Researcher: The target is a YokU family protein from Bacillales: MTVQCAWCEEEKAVETTNTAYWELPDGTRSIEITHMPCISCSGCGMSYQEEEIIEEVETQLLLVDTKKLDESIRYDELLKVPRLLKRNYFKF

The starting binder is this nanobody, numbered sequentially: QLQLVESGGGLVQAGGSMRLSCAASRNIADDEVGWHRQAPGKQRELVAKIYRGMIEYADSVKGRFTISRDNTKNTVYLQMNSLKVEDTAVYYCAARSRDKYGAYWGQGTQVTVSS

Computed backbone of the complex, before any changes:
Amino acid sequence: MTVQCAWCEEEKAVETTNTAYWELPDGTRSIEITHMPCISCSGCGMSYQEEEIIEEVETQLLLVDTKKLDESIRYDELLKVPRLLKRNYFKF
Amino acid sequence: QLQLVESGGGLVQAGGSMRLSCAASRNIADDEVGWHRQAPGKQRELVAKIYRGMIEYADSVKGRFTISRDNTKNTVYLQMNSLKVEDTAVYYCAARSRDKYGAYWGQGTQVTVSS
């Protein structure tokens, strides 16, 4: 199924996966994230992620213990990494 | 209303290095910026792309090319190492604002790798 490409505007793009390098929020290093959902266009050759995918990864990286992340991780495995718990979130 | 100007291309021997620059007419820190290339008779292909802290490389250049940006100079770079004859192409810079469709493209700079 083709979709409109956000770069060239032609209906020659398809949903697939790619690999991106992502700078960790603390700026100490980058990790490789594989199998990221992306749009790939045969018209202009561009590959890019939808904003929701980017926001999802950014949010996860802000909330997990990034010191323990491998240098390479699959997108779906990254989303399964447990988020840090804050001590007072459920105090009642 | 965004102008992109590539520079740094030329002739280089295989195994050599070269750095391309893409100077923008305005701040592009929030833009998605990519380097593409097109060899004669071939379709344009993505070489490297940068958006905020995210970077993507084509498999054919991974480990040899590095994209970076200097937001104080509104410039994106492509450092190309271990160049091969198959890297010969016109290299284009392109940028897109994430809130709209369509991209701005530079005029291209020729890179020629001789054996």

Modeller: All structures and outcomes here come from computational predictions of the binding interface, not from measurements.

Researcher: Take G102→E in the binder's CDR3, where glycine makes a backbone hydrogen bond with target A6. The variant and the starting design are predicted to bind about equally: true or false?

Modeller: False; predicted binding is worse. E102 has no stable contact, and binder Y101 loses target Q4, C5 and A6, although binder Y51 gains a hydrogen bond to target E51. A side chain here probably displaces the loop.

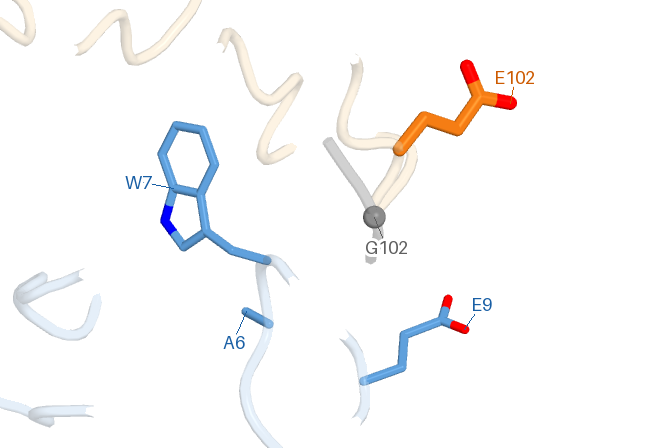
G102→E, with the old residue gray, the new one orange, and target A6, W7 and E9 blue. Only one of the repeated predictions is pictured each time, with dashes for its possible hydrogen bonds; only those that persist from model to model count as bonds in the text.

Researcher: In CDR2, M54 rests against target A20, W22, Q49 and I54. Does M54→S impair binding?

Modeller: No, modelled binding is intact, and without a gain the starting design remains the incumbent. Serine reaches only W22. New hydrogen bonds, from binder E32 to target W7 and binder Y51 to target E51, may compensate.

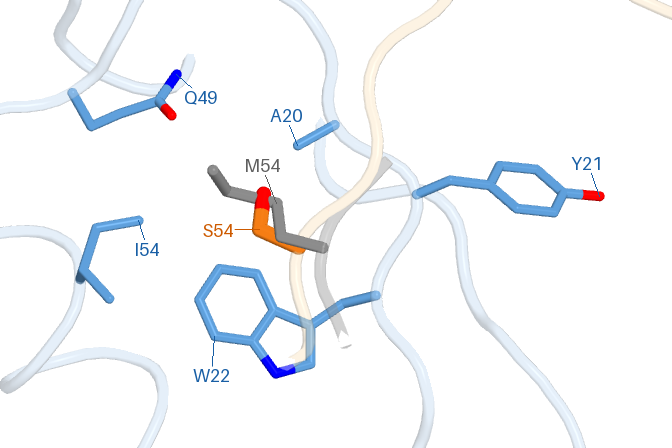
M54→S with target A20, W22, Q49 and I54.

Researcher: Is M54→L, at that same largely hydrophobic patch, worth pursuing?

Modeller: Not for predicted binding, which is about unchanged. Leucine keeps target A20, W22 and I54 but misses Q49. It seems an adequate nonpolar substitute that adds nothing.

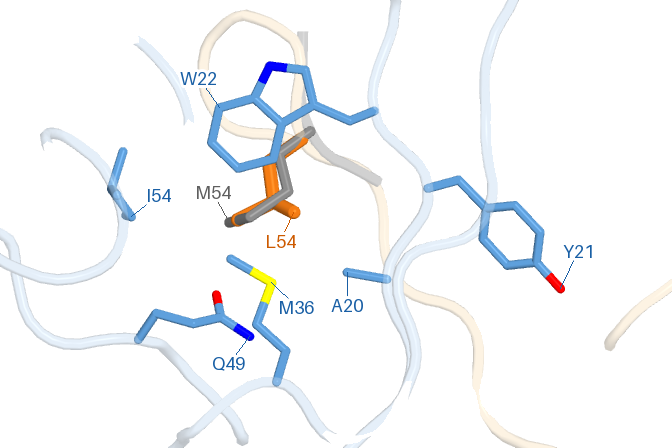
M54→L with target A20, W22, Q49 and I54.

Researcher: A94 in CDR3 touches target W7. The A94→M variant should bind about as well as the incumbent: true or false?

Modeller: False; it is predicted to bind worse. Methionine keeps W7 and adds target M46, while binder H36 gains a hydrogen bond to the backbone of target C44. These contacts don't explain the decline, though crowding is possible.

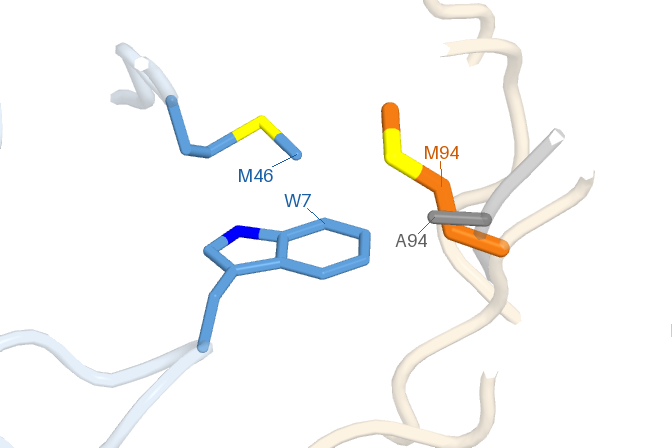
A94→M with target W7 and M46.

Researcher: E56 in CDR2 hydrogen-bonds to target N18 and S47. Does E56→R impair binding?

Modeller: Yes, computed binding is impaired. Arginine lies against N18 without either bond. Its length or positive charge may suit this spot poorly.

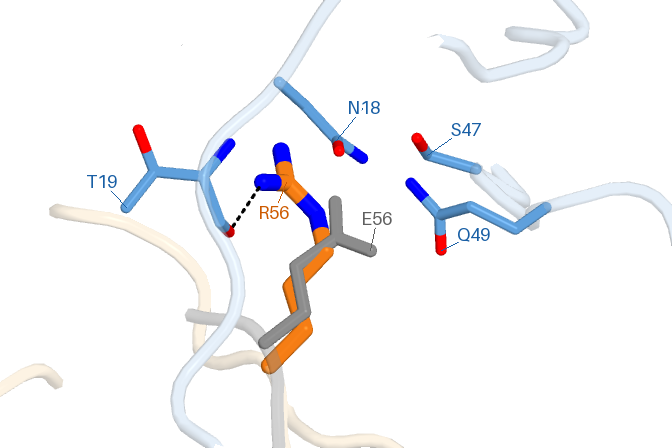
E56→R with target N18, T19, S47 and Q49.

Researcher: Back at the glycine bonded to target A6, is the smaller change G102→S worth pursuing?

Modeller: No, it is expected to bind worse. The backbone bond disappears, and binder Y101 again loses target Q4, C5 and A6. Since even small, neutral serine does this, the loop probably needs glycine's compactness or backbone freedom.

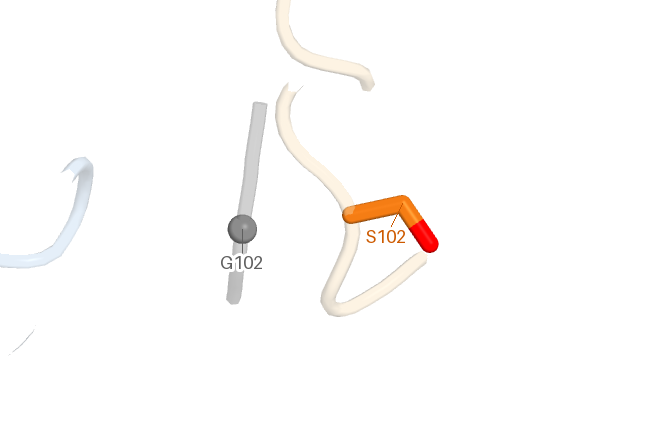
G102→S, with the old binder superimposed on the new pose.

Researcher: G53 in CDR2 shares a backbone hydrogen bond with target E23. G53→D leaves predicted binding about equal: true or false?

Modeller: False; predicted binding improves, and this variant becomes the incumbent. Aspartate keeps the bond and settles against E23. The added contact may help, but neighbouring negative charges would normally repel, so the explanation is incomplete.

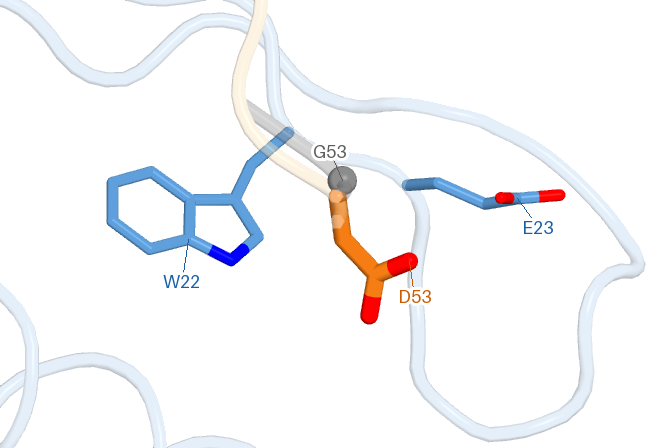
G53→D with target W22 and E23.

Researcher: Binder E56 now hydrogen-bonds to target N18 and Q49. In CDR3, Y101 covers target Q4, C5, A6 and E9, and G102 bonds to A6. Does combining E56→S, Y101→R and G102→K impair binding?

Modeller: Yes, modelled binding suffers. S56 and R101 only graze the target, K102 makes no lasting contact, and binder A103 loses its backbone bond to target W7. Removing the glycine plausibly contributes, but the changes can't be separated.

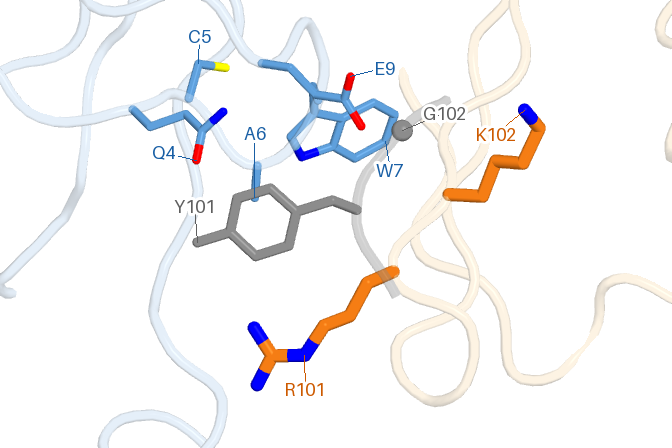
Y101→R and G102→K with target Q4, C5, A6, W7 and E9.

Researcher: In CDR2, R52 forms salt bridges with target E51 and E58, and D53 meets target E23. In CDR3, A103 has that backbone bond to target W7. Is R52→K with D53→H and A103→I worth pursuing?

Modeller: No, predicted binding is weaker. Lysine keeps the salt bridges and histidine adds a hydrogen bond to E23. Isoleucine still touches W7 but loses the backbone bond, while binder R96 loses its bond to target A6 and binder Y101 leaves target C5 and A6. Branched isoleucine may distort CDR3, though no change is isolated.

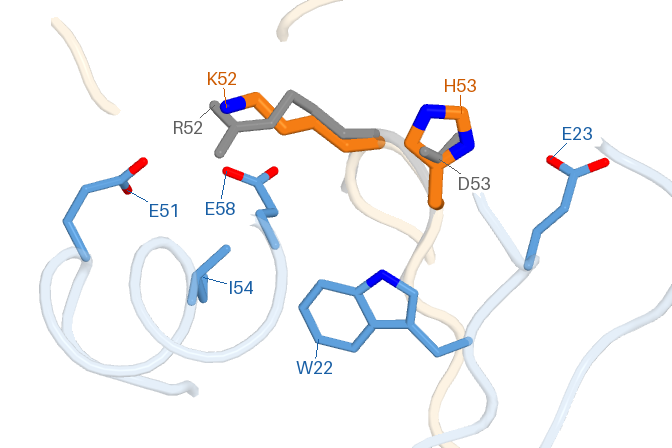
D53→H and R52→K with target E23, E51 and E58.

Researcher: R96 in CDR3 lies along target A6 and W7, hydrogen-bonding to the A6 backbone. R96→K should roughly match the incumbent: true or false?

Modeller: True, computed binding is about equal, so R96 stays. Lysine touches both residues without the bond, suggesting that the bond is dispensable or offset by a new one from binder K49 to target S47.

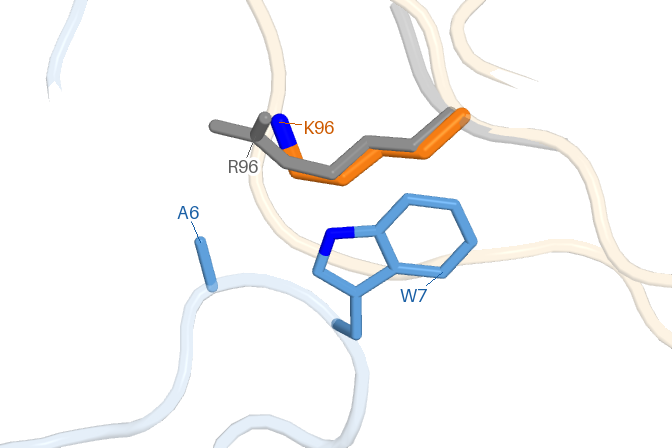
R96→K with target A6 and W7.

Researcher: I55 in CDR2 pairs its backbone with target Y21, in a strand. Does I55→R impair binding?

Modeller: No, it improves predicted binding and joins D53 in the incumbent. Arginine preserves the pairing and adds a salt bridge to target E23, while binder Y51 gains a hydrogen bond to target E51. The positive charge probably complements E23 and may ease its repulsion with binder D53.

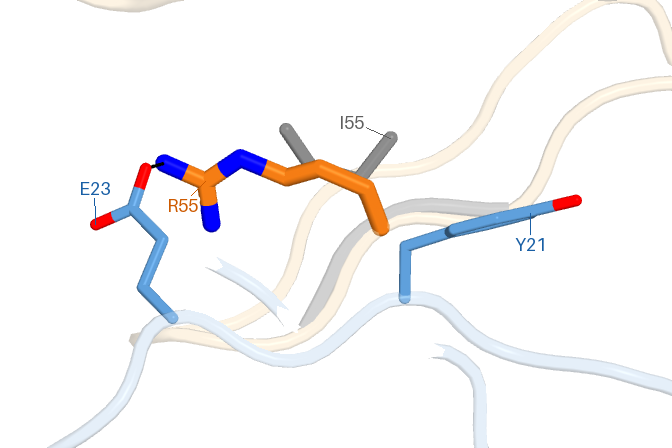
I55→R with target Y21 and E23.

Researcher: D99 in CDR3 has no persistent contact with the target. Is D99→S worth pursuing?

Modeller: Not for binding, which is modelled as about the same, so the incumbent stands. Serine doesn't engage the target either, which probably explains it.

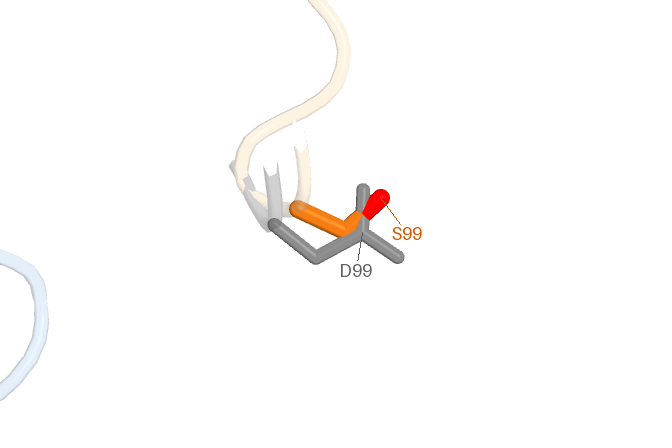
D99→S in close-up.

Researcher: E32 in CDR1 touches target W7, binder M54 occupies the patch around target W22, and binder Y101 covers target Q4, C5, A6 and E9. Together, E32→Y, M54→N and Y101→N leave predicted binding about equal: true or false?

Modeller: False; predicted binding is far worse. Y32 keeps W7, reaches target I54 and hydrogen-bonds to target E51. N54 bonds to target Q49 but loses A20 and I54, and N101 retains only target A6 and E9. Binder R98 also loses its bond to target Q49. Reduced nonpolar contact in both loops may be responsible, but no single change can be blamed.

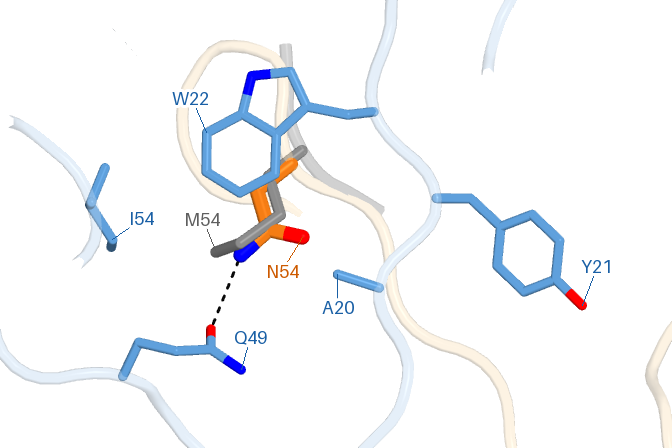
M54→N with target A20, W22, Q49 and I54.

Researcher: Binder D53 sits against target E23, while in CDR3, A95 skims target W7 and G102 bonds to target A6. Does D53→F with A95→R and G102→K impair binding?

Modeller: Yes, it is expected to. F53 keeps the backbone bond and contact with E23, and R95 still only skims W7. K102 loses the A6 bond, and binder Y101 slips off target Q4, C5 and A6. This resembles the single glycine replacements, although the other changes may contribute.

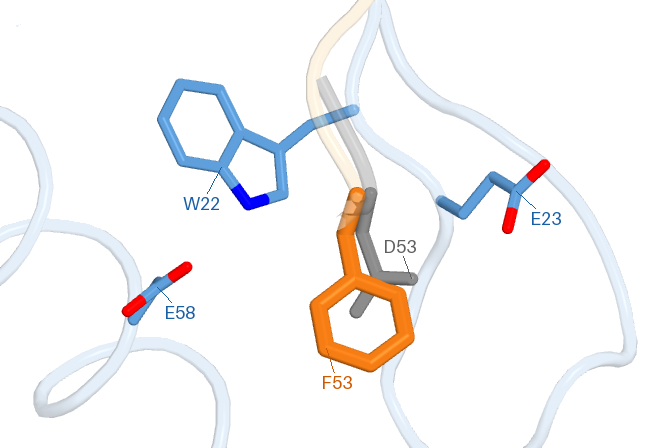
D53→F with target W22, E23 and E58.

Researcher: D31 in CDR1 and D99 in CDR3 lack stable target contacts, while binder E56 bonds to target N18 and Q49 and touches A20. Is D31→W with E56→V and D99→S worth pursuing?

Modeller: Yes, it is predicted to bind better, and all three enter the incumbent. Valine keeps A20 without the hydrogen bonds, and neither W31 nor S99 steadily engages the target. A compact nonpolar residue may suit A20, but the contacts don't clearly explain the gain. D99→S was neutral alone, and the other changes aren't isolated.

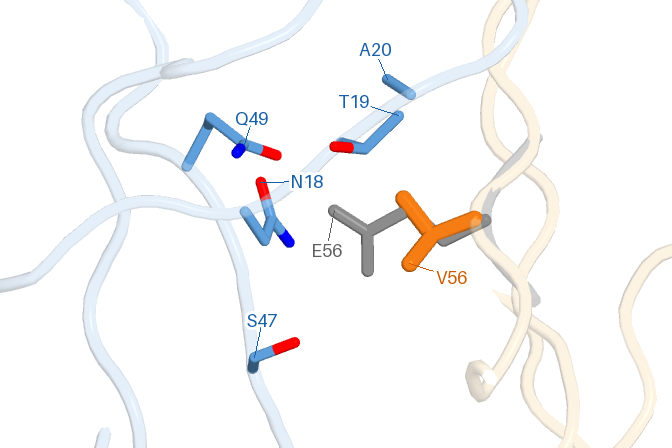
E56→V with target N18, A20 and Q49.

Researcher: Binder D53 still holds its negative charge beside target E23. The D53→N variant should bind about as well as the incumbent: true or false?

Modeller: True, they are predicted to bind about equally, so D53 stays. Asparagine keeps the contact and backbone bond, removes the like charge and adds a hydrogen bond to the E23 backbone. Negative charge therefore seems unnecessary here.

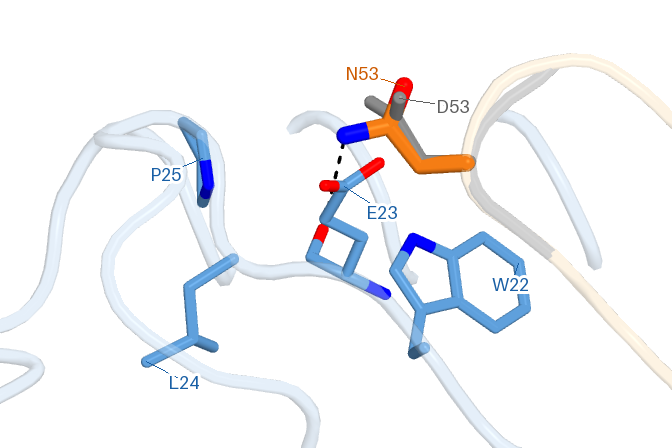
D53→N with target W22, E23, L24 and P25.

Researcher: Which design comes out best overall?

Modeller: The one carrying D31→W, G53→D, I55→R, E56→V and D99→S. Its interface is confidently modelled, and its predicted binding is far better than the starting design's: QLQLVESGGGLVQAGGSMRLSCAASRNIADWEVGWHRQAPGKQRELVAKIYRDMRVYADSVKGRFTISRDNTKNTVYLQMNSLKVEDTAVYYCAARSRSKYGAYWGQGTQVTVSS

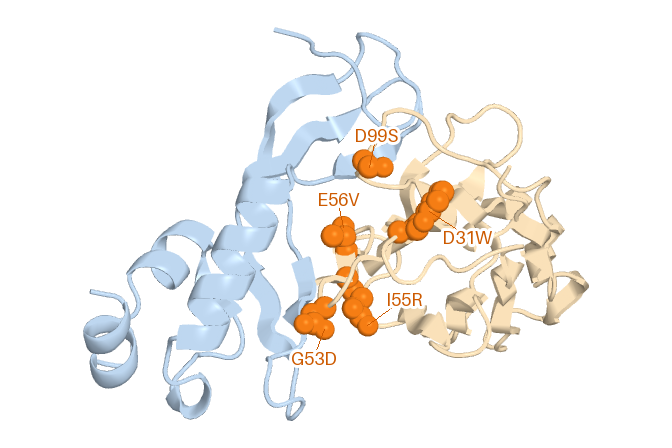
The final complex, with the target pale blue, the binder pale orange and the changed side chains as orange spheres.

Researcher: What does this target want from a binder?

Modeller: The predictions favor a CDR3 fitted closely to the target loop around A6 and W7. Binder G102 and A103 supply backbone bonds, with aromatic Y101 alongside, alanine at 94, and arginine or lysine at 96.

They also favor CDR2 pairing its backbone with the target strand at Y21 and E23. That side suits aspartate or asparagine at binder position 53, and arginine at 55 to complement target E23. Binder position 54 accepts methionine, leucine or serine, and 56 can be valine, at least alongside W31 and S99. The best design also keeps salt bridges from binder R52 and R98 to the target's acidic helix, and framework contacts from H36 and L46 to target M46.

The predictions argue against replacing binder G102, or placing methionine at 94 or arginine at 56. Less certainly, since the evidence comes from combinations, they discourage enlarging A103 or giving up Y101's ring. Extra contacts alone don't ensure better predicted binding.